The site on this target, a DUF6876 domain-containing protein from Arundinibacter roseus, mixes greasy and aromatic side chains with acidic and polar ones, many of them in loops. A binder has to cover the nonpolar surface without leaving nearby polar groups buried and unpaired. The binder here is a nanobody. Every structure and outcome below comes from computational prediction, not from measurement.

Target sequence: MEVQFNLNERYQQYCGTENLYQHWLPGMWFTDGAKAVAEEQQCFWLLDIIASHQLTQGVVGNYFQVWKLLRQKQGEFEVRCDDGNGKTLVSQCVWSPHFDHDLLTLWCVDGIMMVPSEY

Starting nanobody: QVQLVESGGGLVQAGDSLRVSCAGSGFTFSGYVTGWFRQAPGKEREFVASIVIPRITYYADSVRGRFTISRDNAESMMYLQMNSLKPEDTAVYYCAALEMNGHLELKPEDVDYWGQGTQVTVSS

Predicted starting complex, target first:
């Protein structure tokens, strides 16, 4: 019950990106590492949530955003954005019964979604 | 009206360092890939380096490890620090900008805005 795997440990080899991939929301892009996470973990919906909040009051205008997917209980997660200094900017509950990990962190920097190791 | 203006070129000796700058006006660098090309006499304009944000950069193999690109969006400035210069680095260096299209190795035909160029000459 106390599996505390940070999924990001499986993506540490992504320490830079050769490509940027366009998200459907204008002005949003993602890196090789973020693409690998979204494809391998079947979580493109997480990139959609991050992108959808870029105009949300409290998030808009924040250059550097830390996005976390945090398991609350079986199938229930919190998607949480903070400013990199511990201040929560937005939080959203999601139902994702097939996501197998407890914690995933992505960063959004100037409209570019990435795994932290690529920054 | 978009403008890119290079500065800092000059004559140096092999092994020296030189920093060239590009000042942008009429747009913000955010949302653009910006970079440097160079053109030696009688040769085609070739890609040198590009940058989107501090950790997202790309370099031509001929300059990797010797040149460092950086960008300051707040000041609308881009820089190329050129170390360990060689005579074959002699060229006119051009600042370039284009809206992101997914590629970090830029092609001349995809560039939206060019600077006028600054001459860098490396003597042996």
């Amino acid at each position: 019950m106390e599996v505390q795997f940070n999924l990001n440990e499986r993506y540490q080899q992504y320490c830079g990106t050769e490509n940027l991939y366009q998200h459907w929301l204008p002005g949003m892009w993602f890196t090789d590492g973020a693409k690998a996470v979204a494809e391998e973990q079947q979580c493109f919906w997480l990139l959609d949530i991050i992108a959808s909040h870029q105009l949300t009051q409290g998030v808009v205008g924040n250059y550097f955003q830390v996005w976390k997917l945090l398991r609350q209980k079986q199938g229930e997660f919190e998607v949480r954005c903070d400013d990199g200094n511990g201040k929560t900017l937005v939080s959203q509950c999601v139902w994702s019964p097939h996501f197998d990990h407890d914690l995933l962190t992505l960063w959004c920097v100037d409209g570019i979604m990435m795994v932290p190791s690529e920054y | 009206q978009v403008q890119l203006v290079e500065s800092g070129g000059g004559l140096v000796q092999a092994g020296d360092s030189l920093r060239v700058s590009c000042a942008g006006s009429g747009f913000t660098f955010s949302g653009y890939v910006t970079g440097w090309f160079r053109q030696a006499p009688g040769k085609e304009r070739e890609f040198v380096a590009s940058i989107v944000i501090p950790r997202i950069t790309y370099y031509a193999d001929s300059v990797r490890g010797r040149f460092t690109i950086s960008r300051d969006n707040a000041e609308s400035m881009m820089y190329l620090q050129m170390n360990s210069l060689k005579p074959e680095d002699t060229a006119v260096y051009y600042c370039a900008a284009l809206e992101m299209n997914g590629h970090l190795e830029l092609k001349p035909e995809d560039v939206d805005y060019w600077g006028q160029g600054t001459q860098v000459t490396v003597s042996s």

Numbering is sequential along each chain and follows no antibody scheme. In the starting design, our first baseline, the binder's CDR2 packs against target L20, V109, I112 and Y119. CDR3 meets target T17, E18, L20 and W29, while S30 in CDR1 hydrogen-bonds to target D110. All changes are made in the binder.

## Trial 1: M100F/G102V

With M100F/G102V in CDR3, computed binding goes down. In the baseline, M100 packs against target W29, and G102 forms a backbone-to-backbone hydrogen bond with target L20. The variant has no reliable pose. Phenylalanine is more rigid than methionine and valine restricts the backbone more than glycine, so either could be responsible.

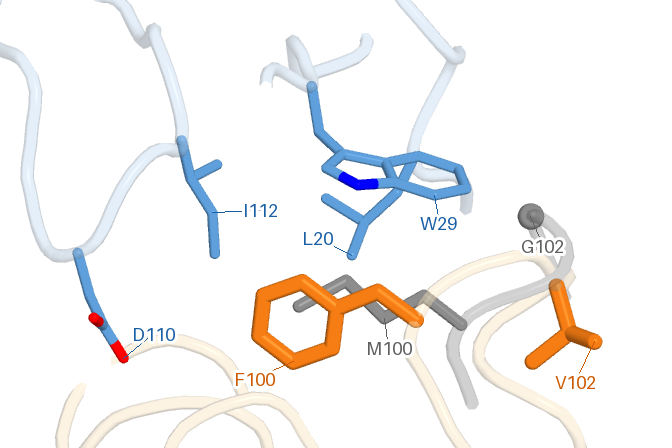
M100F/G102V near target L20, W29, D110 and I112, with old side chains in gray, new ones in orange and target residues in blue. In every panel, a dashed line is a polar contact in that particular model; only those that persist from model to model count as bonds in the text.

## Trial 2: G102Q/L104V

G102Q/L104V is predicted to bind worse. The binder's L104 normally rests on target T17 and E18, and the shorter valine may not reach them. Glutamine adds bulk where glycine brings the backbone close to target L20. Both explanations are inferences, since the model cannot place this variant with confidence.

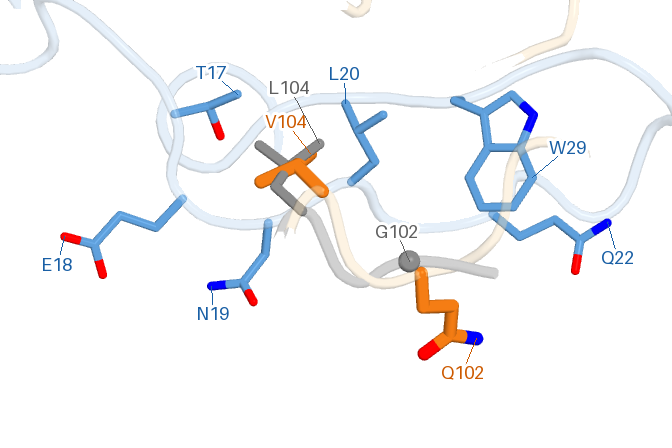
G102Q/L104V beside target T17, E18, N19, L20, Q22 and W29.

## Trial 3: R55H/M100K

R55H/M100K is superior by the score and becomes the baseline. In CDR2, H55 still packs on target Y119 but lacks arginine's hydrogen bond to that residue's backbone. K100 gives up methionine's contact with target W29 and finds no steady partner.

The gains lie elsewhere: binder Y58 and H103 now pack on target E18, and L104 forms a backbone-to-backbone hydrogen bond with it. The loops may be seating more favorably, though we cannot credit either change alone.

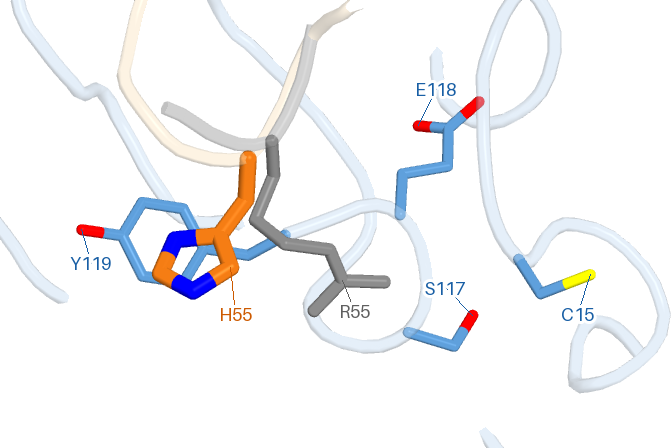
R55H near target C15, S117, E118 and Y119.

## Trial 4: H55R/N101T

Computed binding falls with H55R/N101T. Arginine packs on target Y119, as histidine does, without regaining its hydrogen bond. In CDR3, N101 only grazes target L20 and Q22, whereas T101 packs against L20 and W29. These contacts do not explain the decline.

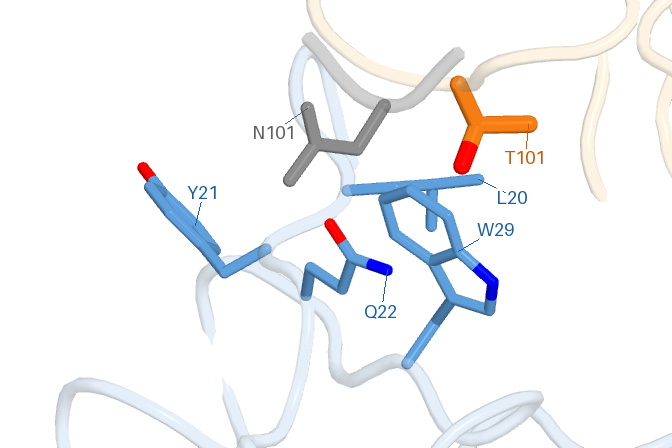
N101T among target L20, Y21, Q22 and W29.

## Trial 5: I53L/N101T

The pair I53L/N101T is inferior by the score. In CDR2, I53 packs on target V109, D110 and I112, and leucine keeps only V109 and I112. T101 merely brushes target L20 and W29. Binder K100 picks up target I112, but V52 and L104 both lose their packing on target L20, which suggests a looser fit around that hydrophobic residue.

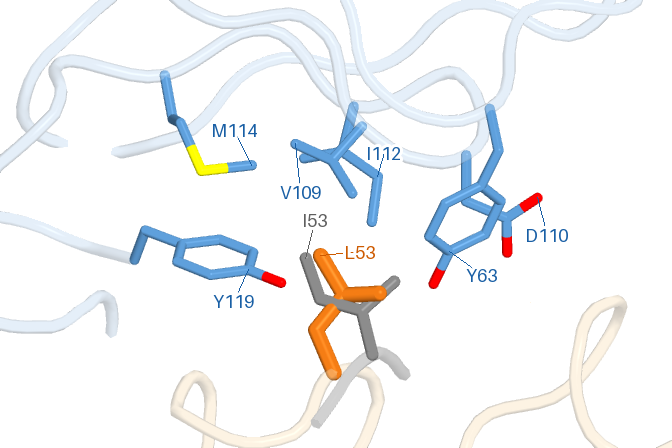
I53L near target V109, D110, I112 and Y119.

## Trial 6: I53L/H103S

For I53L/H103S, the prediction is worse binding. L53 again holds target V109 and I112 without D110. In CDR3, H103 lies against target E18, while the small serine makes only glancing contact with E18 and N19. Losing the ring's surface plausibly hurts, but its effect cannot be separated from that of L53.

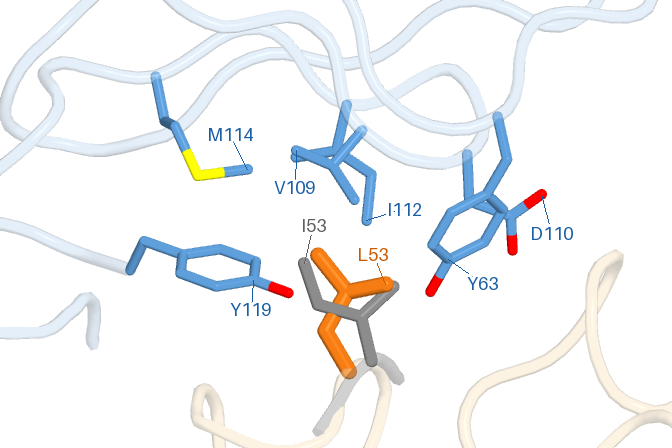
I53L with target Y63, V109, D110 and I112.

## Trial 7: H55R/L104I

H55R/L104I sends computed binding far down, and no dependable pose emerges. Baseline L104 packs on target T17, E18 and L20 while its backbone bonds to E18. Isoleucine is the same size but branches next to the backbone, which may disturb that arrangement. Arginine has already faced target Y119 in well-defined poses, so L104I is the likelier cause.

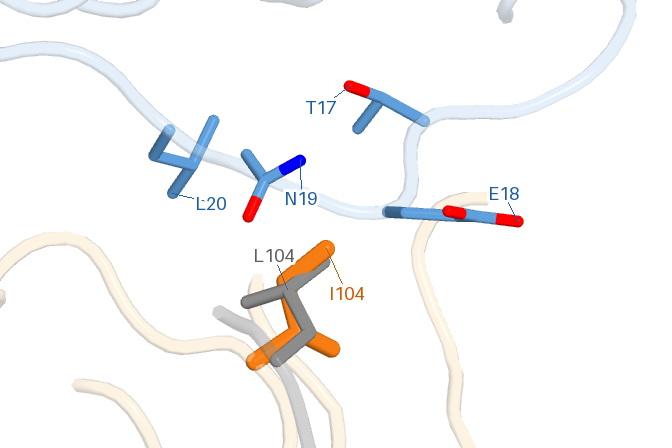
L104I beside target T17, E18, N19 and L20.

## Trial 8: Y58W/G102N

Y58W/G102N is predicted to bind much worse. The changes enlarge the CDR2 ring that rests on target E18 and add a side chain where CDR3 bonds to target L20. The pose becomes uncertain. Even asparagine, which can adopt some of glycine's unusual backbone angles, does not preserve it in this pairing.

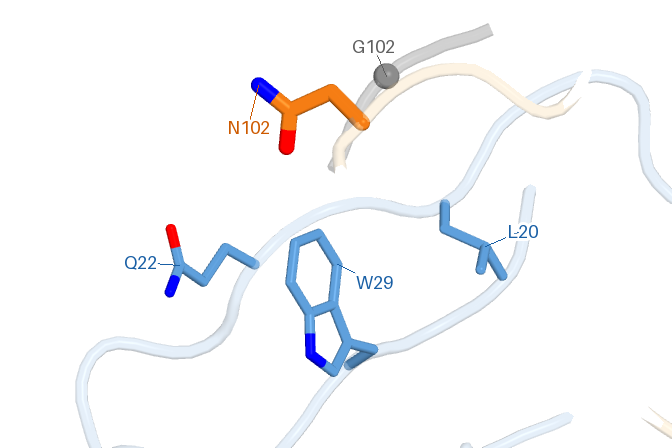
G102N near target L20, Q22 and W29.

## Trial 9: H55W/I56N

By the score, H55W/I56N is far inferior. In this baseline, H55 packs on target Y119 and its neighbor I56 on target T17 and M114. The variant cannot be placed reliably. Tryptophan may be too large, or the polar asparagine may be a poor partner for methionine's greasy side chain.

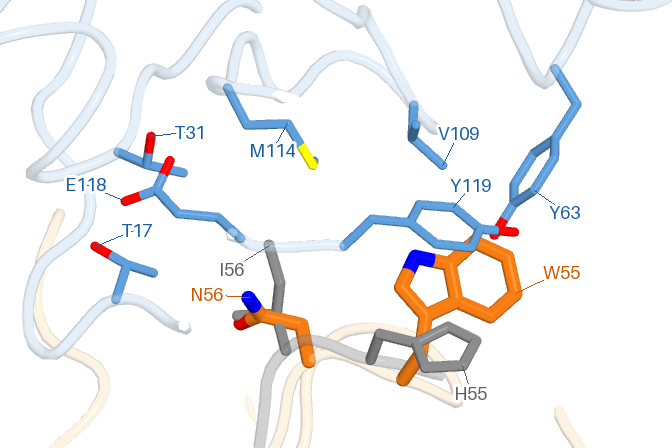
H55W/I56N near target T17, M114, E118 and Y119.

## Trial 10: G31Y/G102I

Computed binding drops steeply with G31Y/G102I, and the model settles on no convincing pose. G31 in CDR1 has no steady contact to lose, although tyrosine could alter its loop. The repeated difficulty at position 102 suggests that isoleucine interferes with the backbone bond to target L20.

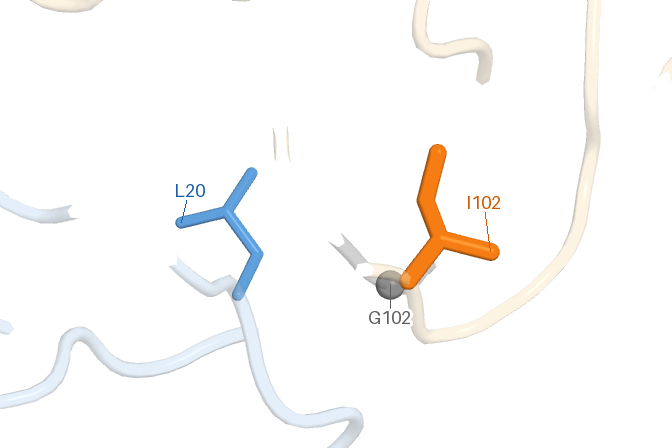
G102I next to target L20.

## Trial 11: H55R/L98R

H55R/L98R is predicted to bind far better and is carried forward as the baseline, together with K100. R55 packs on target Y119 and recovers the hydrogen bond to its backbone, a task suited to arginine's long reach. Binder N101 gains a hydrogen bond to the backbone of target Q22, while V52 loses contact with target I112.

Neither leucine nor arginine at CDR3 position 98 touches the target steadily. R98 might help indirectly, by shaping the loop or adding positive charge opposite an acidic site. H55R also appears in trials 4 and 7, so it does not guarantee a gain.

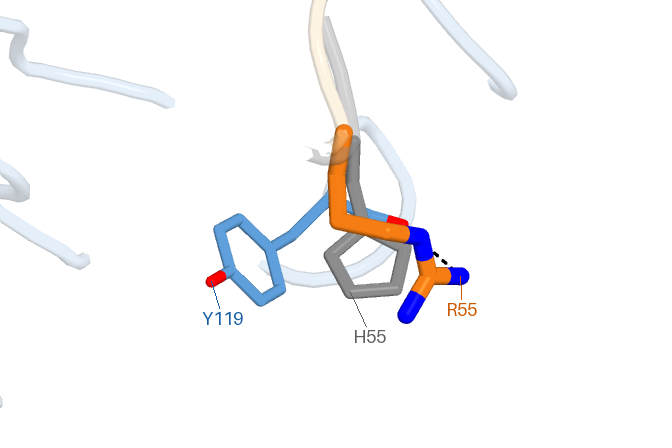
H55R against target Y119.

## Trial 12: Y58L/G102W

With Y58L/G102W, predicted binding is much worse and the pose is unresolved. Leucine removes the aromatic ring that lies on target E18. Tryptophan places the largest side chain where glycine's backbone meets target L20, so crowding is a reasonable guess.

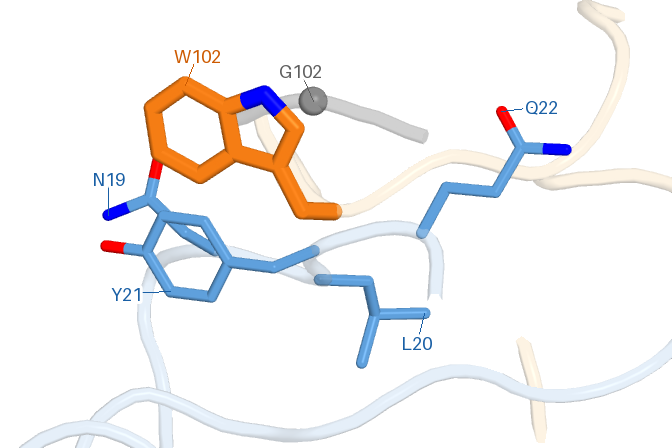
G102W, with the variant overlaid on the earlier design's pose, near target N19, L20, Y21 and Q22.

## Trial 13: R55G/I56P

R55G/I56P proves far inferior by the score. Glycine removes the side chain that packs on and bonds to target Y119. Proline replaces I56, which in this baseline rests on target I112, and constrains the backbone. Either could unsettle CDR2, and no trustworthy pose is available to tell us which.

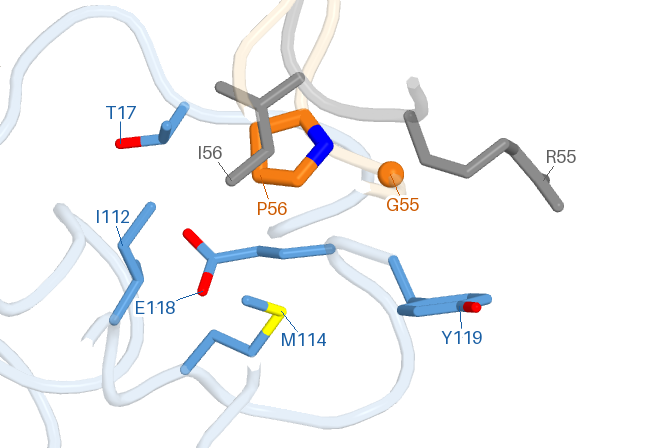
R55G/I56P near target I112, M114, E118 and Y119.

## Trial 14: Y58N/L104A

Under Y58N/L104A, computed binding goes sharply down. Both binder residues normally pack on target E18, and L104 also covers T17 and L20. Shrinking the two together probably leaves too little surface against this loop, and the model finds no secure placement.

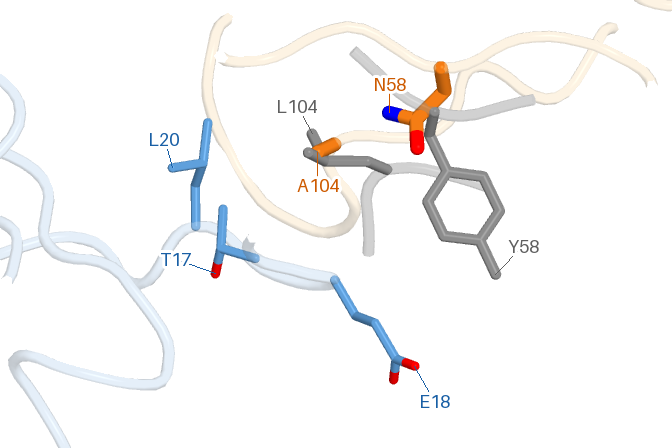
Y58N/L104A beside target T17, E18 and L20.

## Trial 15: I53L/N101T

Computed binding goes up with I53L/N101T, and both changes are kept. L53 retains target V109 and I112 and trades D110 for Y119, a more natural partner for a hydrocarbon side chain. T101 still packs on target Q22 but exchanges asparagine's bond to the Q22 backbone for a hydrogen bond to target W29. Binder V52 regains target I112, and I56 shifts from I112 to M114 and Y119.

The same pair lowers computed binding in trial 5, where the baseline lacks H55R/L98R. The value of a change depends on the sequence around it.

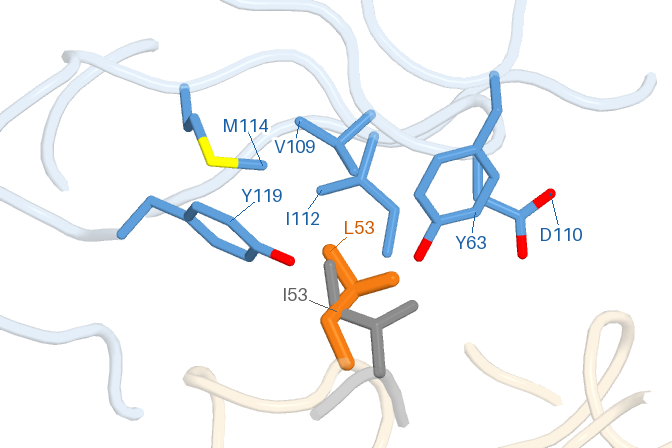
I53L among target V109, I112, M114 and Y119.

## What the site asks of a binder

The best design overall differs from the start by I53L/L98R/M100K/N101T. It is predicted to bind far better, with a confidently modelled interface.

Final nanobody: QVQLVESGGGLVQAGDSLRVSCAGSGFTFSGYVTGWFRQAPGKEREFVASIVLPRITYYADSVRGRFTISRDNAESMMYLQMNSLKPEDTAVYYCAAREKTGHLELKPEDVDYWGQGTQVTVSS

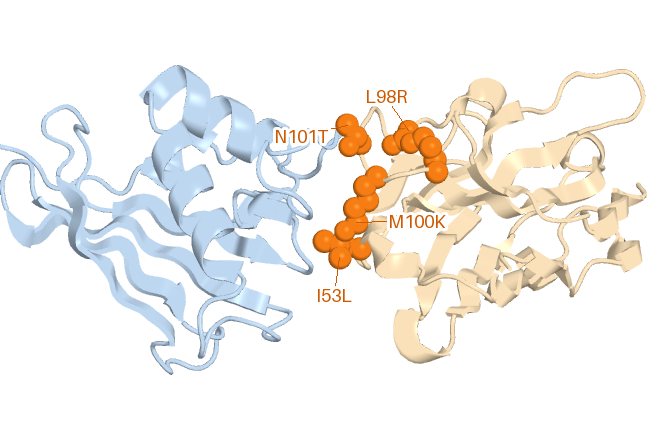
The final complex, with the target in pale blue, the binder in pale orange and side chains that differ from the start as orange spheres.

The predictions favor aliphatic side chains at binder positions 52, 53 and 56, covering target L20, V109, I112, M114 and Y119. Position 55 packs on target Y119 as either histidine or arginine; the final design has arginine, though without the earlier hydrogen bond.

Along the target loop from T17 to Q22, the predictions favor G102 and L104, whose backbones pair with target L20 and E18, and the rings of Y58 and H103 against E18. Binder K100 ends up packing on target L20 and W29. Threonine at 101 supplies a small hydrogen-bonding partner for W29, but is favored only in the background containing R55 and R98.

The changes to avoid are any of the tested side chains at 102, a shorter or beta-branched residue at 104, replacement of Y58, serine at 103, and asparagine or proline at 56. Each was tried alongside another change, so these cautions are inferences, best supported at position 102.